# Tuning a minibinder against a Psychrobacter YdcH family protein

The target is a YdcH family protein from Psychrobacter: MFHEHRDLISKLKSTDLYFQKMFDEHNKLDIEINKLENDVVKSVSREDEIDEMKRHKLALKEQIGRYLDEKSKDQ

The starting design is a 74-residue minibinder: SEAARQAEIALLRMKIRMKPRRRRQLRAMLQAAQASPGRGSPLSQADMRLYRSLMAYDARKLPEDKARLAELLA

This is the structural model for those sequences.
């Protein structure tokens, strides 16, 4: 998904504060989900938290994708 | 909404696949704790109780996850 827009992502991360915050939050969630899932105890004990984080990450991914598609038209 | 339904199906399928794997991991951790020289300590006993409770949680939730998936696929 995001690999089709590598150059645009690199540009927007440094020039667009709105995009930077969305992208950073998405990556923060991805890192935290992986930490929790790699801990066998927490992957069970925090199952509901992980599910909510995954839903939030998906929502951000869709929002980022729409934003990138719109920005790619702005040559 | 179809997008939301598909997202829930994917989440449930992942959980159903992962729960038997986690049970095997927790069982191995329990067995290692039972075999260790420190197994009589309060900390080791607390860990063993924790691992057993987490295995019980997954065992209880697995049929619930399967039933919910079947509802969404119907």
């Amino acid at each position: 998904m995001f690999h089709e827009h590598r150059d645009l992502i690199s540009k927007l991360k440094s020039t667009d504060l709105y995009f930077q915050k969305m992208f950073d939050e998405h990556n923060k969630l991805d890192i935290e989900i992986n930490k929790l899932e790699n801990d066998v105890v927490k992957s069970v004990s925090r199952e509901d938290e992980i599910d909510e984080m995954k839903r939030h990450k998906l929502a951000l991914k869709e929002q980022i994708g729409r934003y990138l598609d719109e920005k790619s038209k702005d040559q | 909404s179809e997008a939301a339904r598909q997202a829930e199906i994917a989440l449930l399928r992942m959980k159903i696949r992962m729960k038997p794997r986690r049970r095997r991991q927790l069982r191995a951790m329990l067995q290692a704790a039972q075999a260790s020289p420190g197994r009589g300590s309060p900390l080791s006993q607390a860990d063993m109780r924790l691992y057993r409770s987490l295995m019980a949680y997954d065992a209880r939730k697995l049929p619930e996850d399967k039933a919910r998936l079947a509802e969404l696929l119907a």

Everything said here about structures and binding comes from computation, not measurement.

The site is helical. The target's Val40, Val41 and Val44 form a hydrophobic patch alongside Ser43 and Ser45, followed by a charged stretch that includes Glu47, Asp51, Lys54 and Arg55.

In the starting design, our first lead, helix 1 meets the charged stretch with Glu8, Leu11, Lys15 and Lys19, and covers the target's Val40 with Arg22, Gln25, Leu26 and Met29. Helix 2 brings Tyr51, Leu54, Tyr57 and Asp58 to the rest of the patch.

## 1. Arg22→His, Leu54→Ile and Asp58→Val

After Arg22→His, Leu54→Ile and Asp58→Val, the predicted affinity is far lower. In the lead, Arg22 lies against the target's Val40 and Val44, hydrogen-bonds to the Ser43 backbone and forms a salt bridge with Glu47. The binder's Leu54 and Asp58 also touch the valine patch.

The mutant has no reliable bound position. A shorter, mostly neutral histidine may not replace arginine's interactions, but the two β-branched side chains could also fit poorly. The starting design stays.

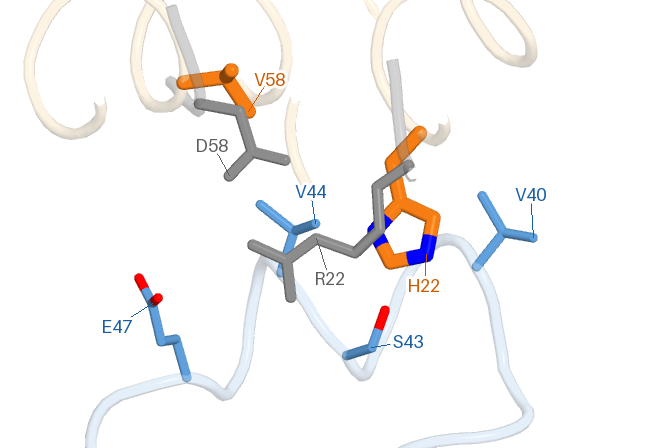
Arg22→His and Asp58→Val near the target's Val40, Ser43, Val44 and Glu47, with old side chains gray, new ones orange and target residues blue. Throughout, dashed lines are the polar contacts of just the one model drawn; the text counts only contacts that most of the models share.

## 2. Leu50→Tyr and Leu54→Lys

With Leu50→Tyr and Leu54→Lys, the binder is predicted to bind far less tightly. Leu50 only grazes the target's Val41, whereas Leu54 nestles against Val41, Val44 and Ser45. No convincing complex emerges for the mutant, plausibly because burying a charged lysine against valines is costly.

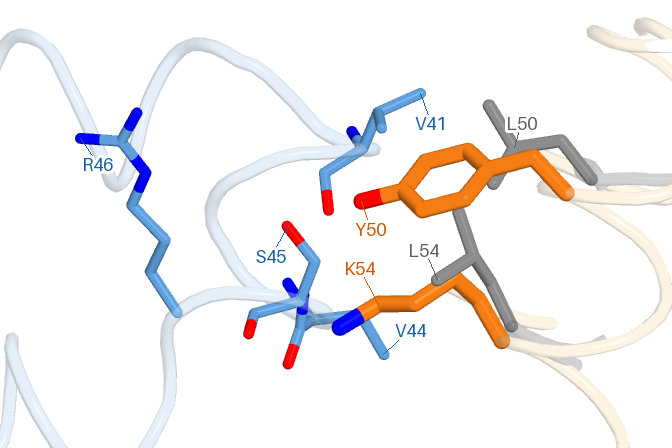
Leu54→Lys and Leu50→Tyr, overlaid on the lead's pose, with the target's Val41, Val44 and Ser45.

## 3. Glu8→Asp and Lys19→Phe

Together, Glu8→Asp and Lys19→Phe destabilize the modelled complex. Asp8 keeps the salt bridge to the target's Arg55, but Phe19 gives up lysine's bridge to Glu47 and finds no steady partner. Although the binder's Lys15 now pairs with that glutamate, Arg22 loses its hold on the target's Ser43 and Glu47. This disturbed polar network probably explains the decline.

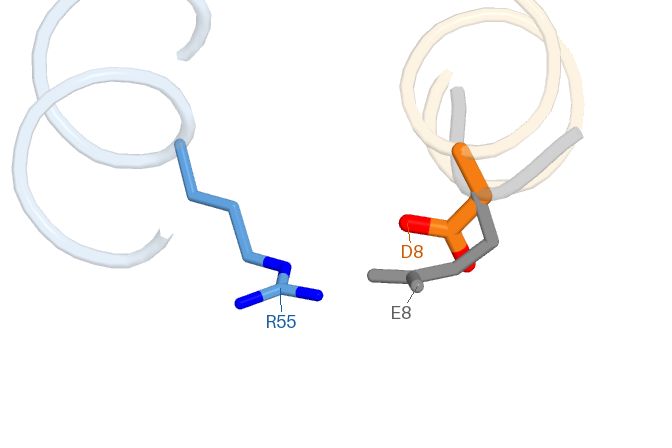
Glu8→Asp beside the target's Arg55.

## 4. Glu8→Asp, Lys15→Pro and Arg22→Trp

After Glu8→Asp, Lys15→Pro and Arg22→Trp, the computed affinity falls steeply, and the binder cannot be placed with confidence. Proline cannot reproduce Lys15's salt bridge to the target's Asp51, and it tends to break helices. Tryptophan may also be too bulky beside the target's Val40 and Ser43, so no single cause can be assigned.

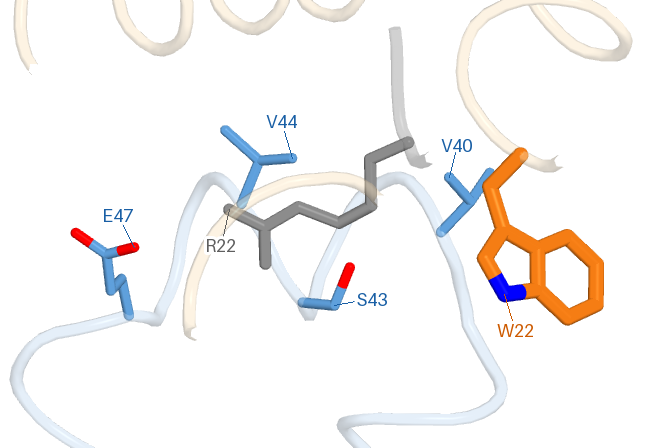
Arg22→Trp, overlaid on the lead's pose, with the target's Val40, Ser43, Val44 and Glu47.

## 5. Leu50→Val and Asp58→Arg

With Leu50→Val and Asp58→Arg, binding is expected to be much weaker. Leu50 is peripheral, while Asp58 touches the target's Val44 and sits near the like-charged Glu47. Reversing that charge looks attractive, yet no dependable arrangement results. Perhaps a long, charged arginine suits the valine poorly, though the contacts do not settle it.

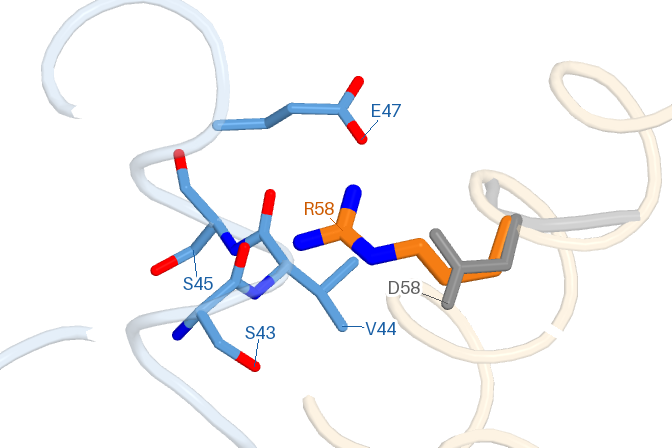
Asp58→Arg, overlaid on the lead's pose, with the target's Val44 and Glu47.

## 6. Glu8→Arg and Lys61→Phe

The predicted outcome of Glu8→Arg and Lys61→Phe is a much less stable complex, with uncertain geometry. Glu8's salt-bridge partner, the target's Arg55, would now face another arginine, and the binder loses a lysine at the fringe of the target's Glu47. Both substitutions plausibly worsen the charge match.

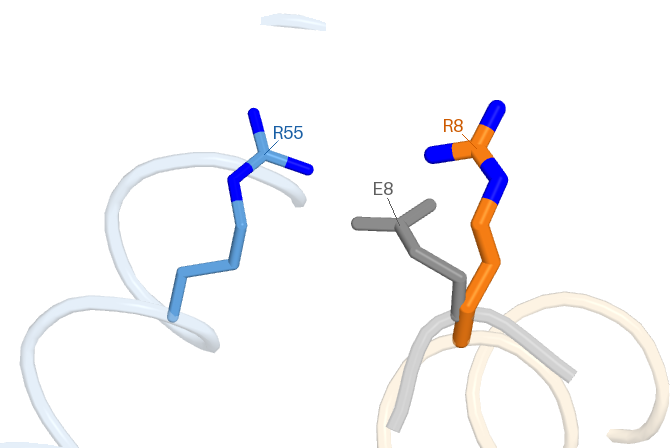
Glu8→Arg beside the target's Arg55.

## 7. Lys15→Gln, Arg22→Gln and Leu73→Lys

After Lys15→Gln, Arg22→Gln and Leu73→Lys, the modelled affinity is far lower, and no clear binding mode appears. Neutral glutamines cannot make the old salt bridges to the target's Asp51 and Glu47, and losing both may be too much. Leu73 has no lasting target contact, but replacing it could affect the binder's own fold.

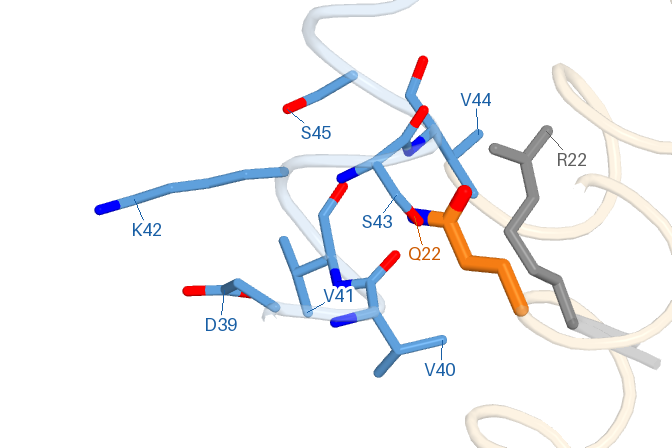
Arg22→Gln, overlaid on the lead's pose, with the target's Asp39 through Ser45.

## 8. Arg22→Phe and Tyr51→Val

With Arg22→Phe and Tyr51→Val, the binder is predicted to hold far less tightly. Both original residues sit on the valine patch, Tyr51 against the target's Val41. The mutant docks differently, with Phe22 against the target's Arg55 and Val51 against its Leu58. Hydrophobic character alone seems insufficient to preserve the fit.

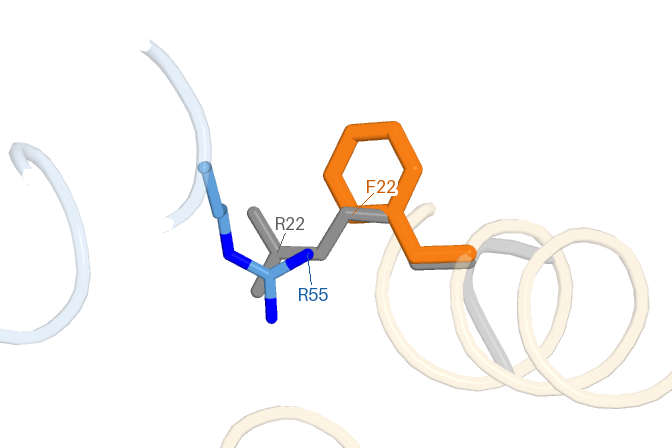
Arg22→Phe beside the target's Arg55, with the old binder overlaid on the new pose.

## 9. Glu8→Arg, Leu11→Ile and Leu26→Gln

Combining Glu8→Arg, Leu11→Ile and Leu26→Gln strongly destabilizes the computed complex, leaving the binder's position unresolved. Arg8 again threatens to repel the target's Arg55, Ile11 reshapes a side chain that touches its Asp51 and Lys54, and Gln26 would put a polar amide against its Val40. Any of these could contribute. The starting design remains the current lead.

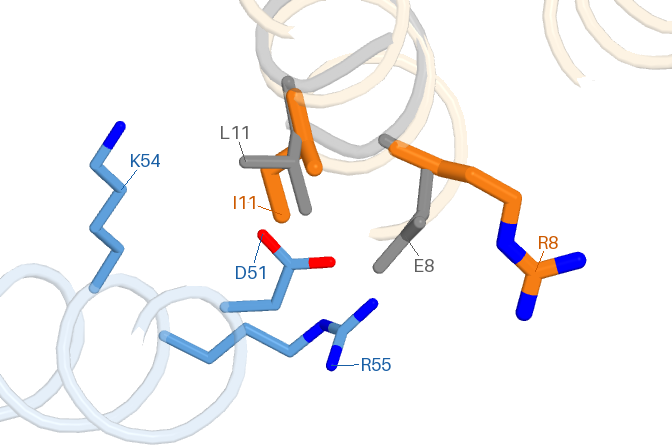
Leu11→Ile and Glu8→Arg, overlaid on the lead's pose, with the target's Asp51, Lys54 and Arg55.

## 10. Arg22→Gln, Asp58→Leu and Asp65→Glu

After Arg22→Gln, Asp58→Leu and Asp65→Glu, the predicted affinity is higher, and this mutant becomes the current lead. Gln22 loses the salt bridge to the target's Glu47, but still touches Val40 and Val44 and hydrogen-bonds to Ser43. Leu58 offers the target's Val44 a hydrophobic partner and removes a negative charge near Glu47. Glu65 stays close to that same acid, and Glu8's bridge to the target's Arg55 disappears.

The better chemical match of Leu58 is a likely source of the gain, although it is not tested alone.

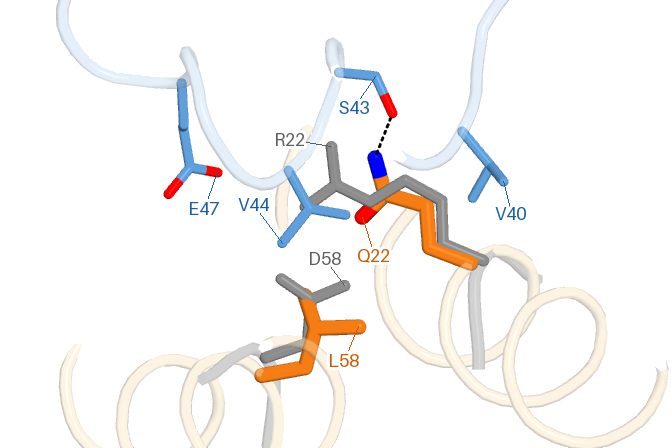
Arg22→Gln and Asp58→Leu with the target's Val40, Ser43, Val44 and Glu47.

## 11. Met18→Val, Gln22→Glu and Leu26→Glu

With Met18→Val, Gln22→Glu and Leu26→Glu, the binder is expected to bind far less tightly than the new lead. Met18 has no steady target contact, but Gln22 and Leu26 both cover the target's Val40. The mutant cannot be docked reliably, perhaps because carboxylates would have to shed water against a nonpolar surface.

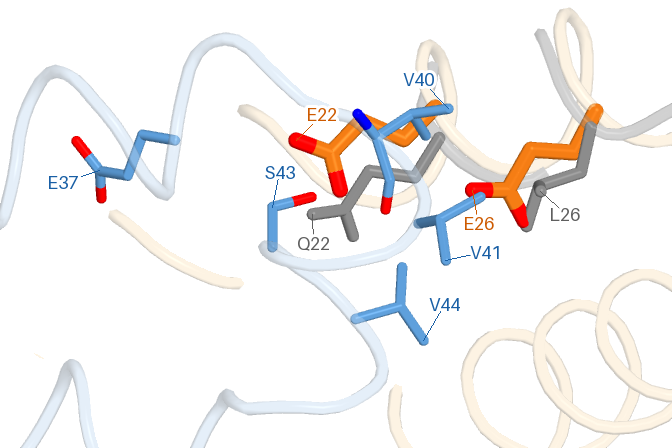
Gln22→Glu and Leu26→Glu, overlaid on the lead's pose, with the target's Glu37, Val40, Ser43 and Val44.

## 12. Gln22→Lys and Leu50→Val

Gln22→Lys and Leu50→Val leave the predicted stability of the complex about unchanged. Like glutamine, Lys22 rests on the target's Val40 and Val44 and hydrogen-bonds to Ser43, suggesting that either flexible hydrogen-bond donor can serve. Val50 skims the target's Val41 just as leucine does. Its tolerance here points to Asp58→Arg as the likelier problem in mutant 5. Neither substitution is kept.

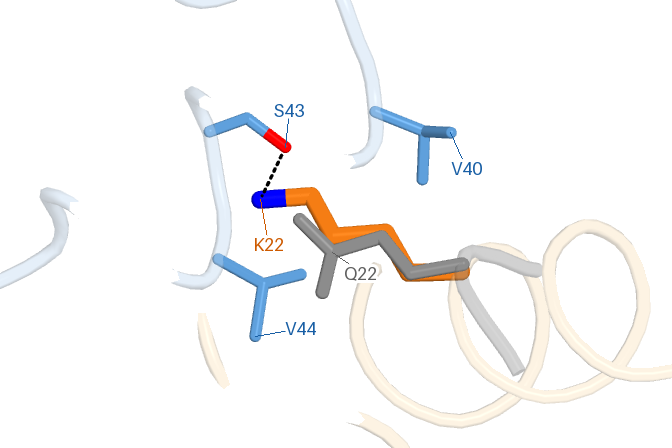
Gln22→Lys with the target's Val40, Ser43 and Val44.

## 13. Gln22→Arg, Leu43→Met and Leu62→Ser

After Gln22→Arg, Leu43→Met and Leu62→Ser, the computed affinity is much lower, with no trustworthy bound structure. The contacts do not explain this: Arg22 fits beside the target's Ser43 in the starting design, and neither leucine steadily touches the target. The leucines may instead support the binder's fold.

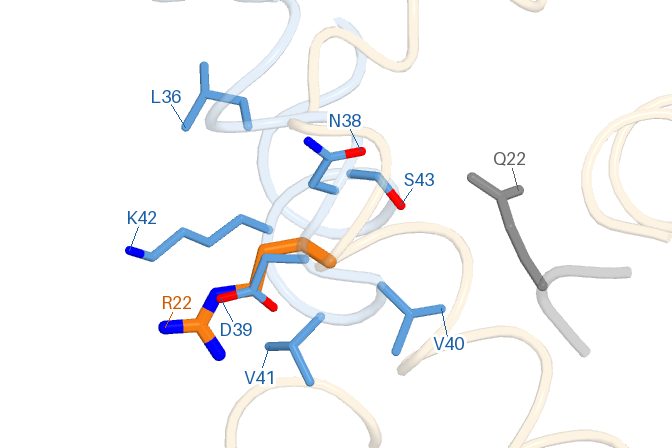
Gln22→Arg, overlaid on the lead's pose, with target residues including Val40, Val41 and Ser43.

## 14. Met18→Ile, Leu26→Ala and Leu58→Val

With Met18→Ile, Leu26→Ala and Leu58→Val, modelled binding is far weaker and the binder's placement is unclear. Met18 lies outside the steady interface, while the binder's Leu26 and Leu58 cover the target's Val40 and Val44, respectively. Their replacements are still nonpolar, but may be too short to reach across.

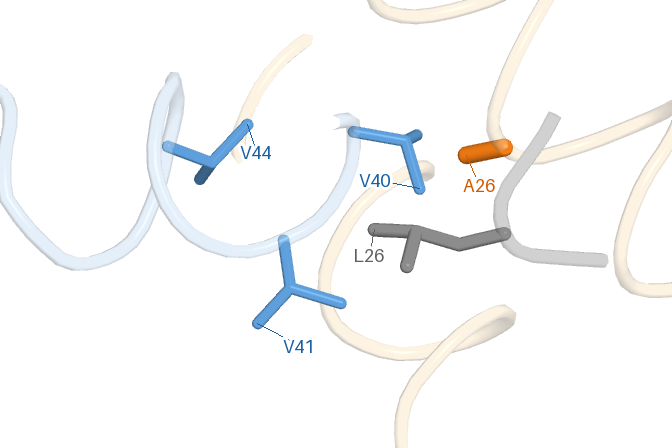
Leu26→Ala with the target's Val40, Val41 and Val44.

## 15. Leu11→Met, Leu26→Trp and Tyr51→Trp

The predicted effect of Leu11→Met, Leu26→Trp and Tyr51→Trp is to destabilize the complex greatly. Met11 keeps leucine's contact with the target's Asp51. Trp26 extends from the target's Val40 to Val44, and Trp51 shifts from its Val41 to Val40.

Meanwhile, Gln22 loses the target's Val40 and Ser43, and Lys15 gains a salt bridge to its Glu47 but no longer lies snugly against Asp51. The large rings seem to disturb their neighbours' fit.

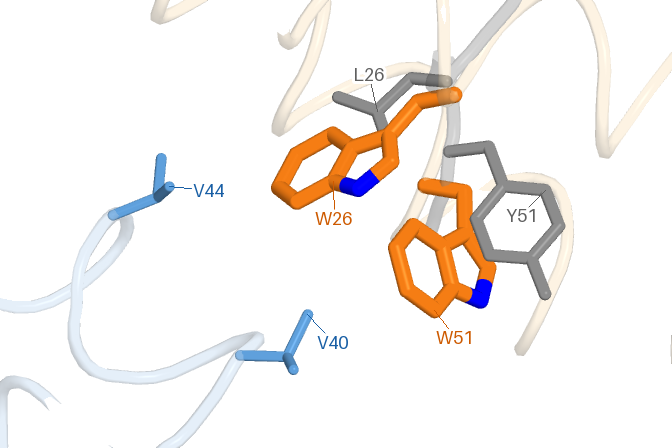
Leu26→Trp and Tyr51→Trp by the target's Val40 and Val44, with the old binder overlaid on the new pose.

## 16. Leu50→Met and Tyr57→Ser

After Leu50→Met and Tyr57→Ser, the predicted affinity is about the same. Ser57 loses tyrosine's contacts with the target's Val44 and Glu47, including the hydrogen bond to the latter. However, Met50 settles more fully onto the target's Val41, and the binder's Lys61 gains a salt bridge to its partner's Glu47. These changes may cancel out. Mutant 10 remains the current lead.

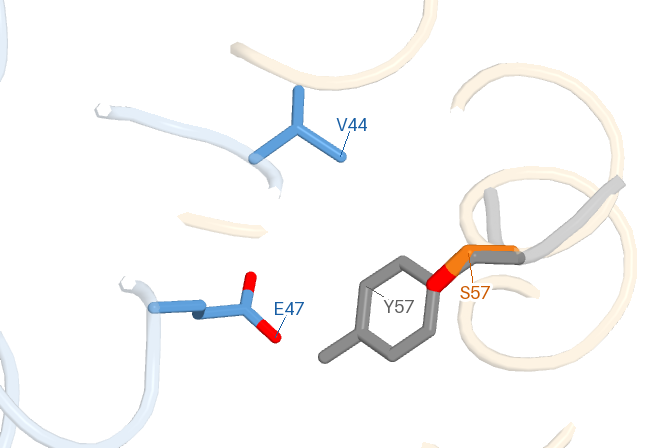
Tyr57→Ser with the target's Val44 and Glu47.

## 17. Leu11→Phe and Met14→His

With Leu11→Phe and Met14→His, the binder is predicted to bind more tightly, and both substitutions are carried forward. Where Leu11 touches the target's Asp51, Phe11 lies against its Lys54 and Arg55. An aromatic ring suits these residues, which offer long hydrocarbon stems and possible cation–π interactions.

His14 brushes the target's Glu37 and Lys54, whereas methionine has no steady contact. Phe11 looks like the larger contributor, but the two are not tested separately.

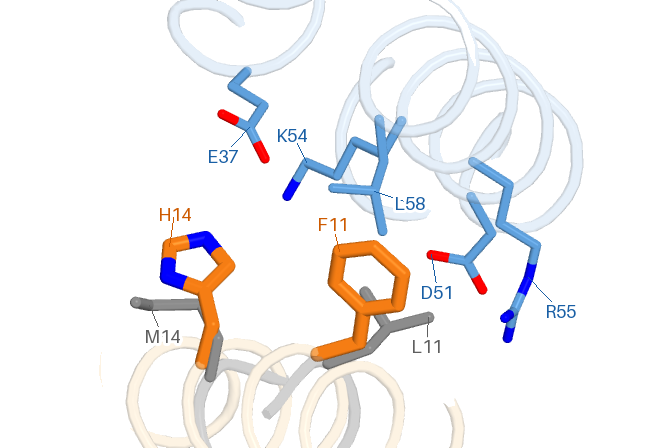
Leu11→Phe and Met14→His with the target's Glu37, Asp51, Lys54, Arg55 and Leu58.

## 18. Phe11→Gln and Leu54→Phe

Together, Phe11→Gln and Leu54→Phe destabilize the modelled complex, so neither is kept. Gln11 trades the ring's contacts with the target's Lys54 and Arg55 for a hydrogen bond to Asp51, against which the binder's Lys15 no longer fits closely. Phe54 retains the target's Val44 and Ser45 but loses Val41. The new hydrogen bond apparently cannot repay the lost packing.

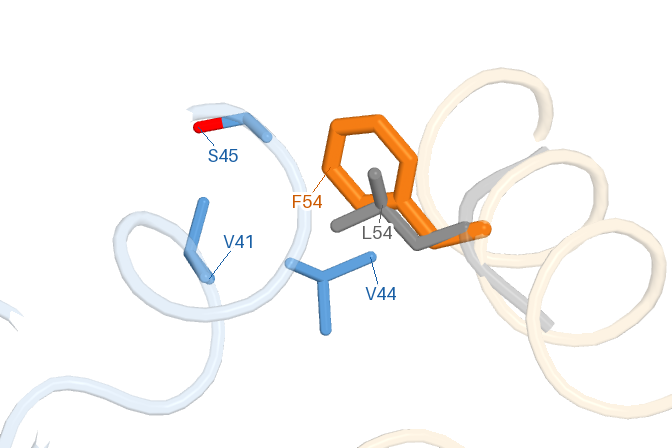
Leu54→Phe with the target's Val41, Val44 and Ser45.

## The resulting design

The best design is mutant 17: SEAARQAEIAFLRHKIRMKPRQRRQLRAMLQAAQASPGRGSPLSQADMRLYRSLMAYLARKLPEEKARLAELLA

It carries Leu11→Phe, Met14→His, Arg22→Gln, Asp58→Leu and Asp65→Glu. Its interface is confidently modelled, and it is predicted to bind far better than the starting design.

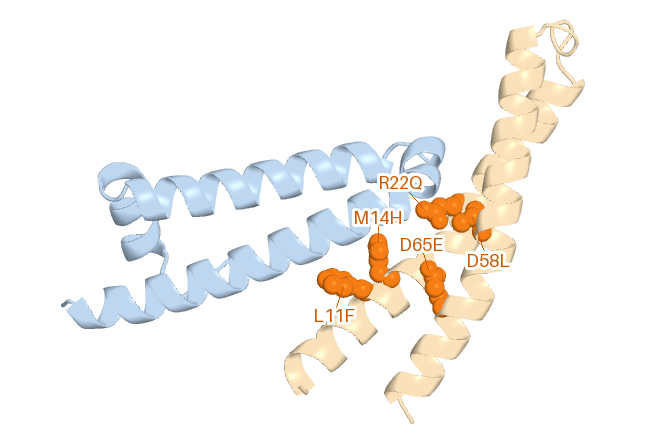
The whole final complex, with the target pale blue, the binder pale orange and side chains that differ from the start as orange spheres.

## What this target wants

The predictions favor a well-fitted hydrophobic cover for the target's valines: Leu26 and Met29, helped by Gln25, over Val40; Tyr51 and Leu54 over Val41; and Leu54, Tyr57 and Leu58 over Val44. Binder position 22 suits a flexible donor, such as glutamine or lysine, that also reaches the target's Ser43.

Along the charged stretch, they favor the binder's Lys15 and Lys19 opposite the target's Asp51 and Glu47, and an aromatic ring at position 11 against its Lys54 and Arg55. Binder positions 50 and 57 show some latitude, and Glu8's salt bridge appears dispensable.

They disfavor charged side chains at binder positions 26, 54 and 58, shrinking or enlarging the residues that cover the valines, rings or an acid at position 22, and proline within helix 1. Because every mutant combines substitutions, these preferences are inferred from the overall pattern.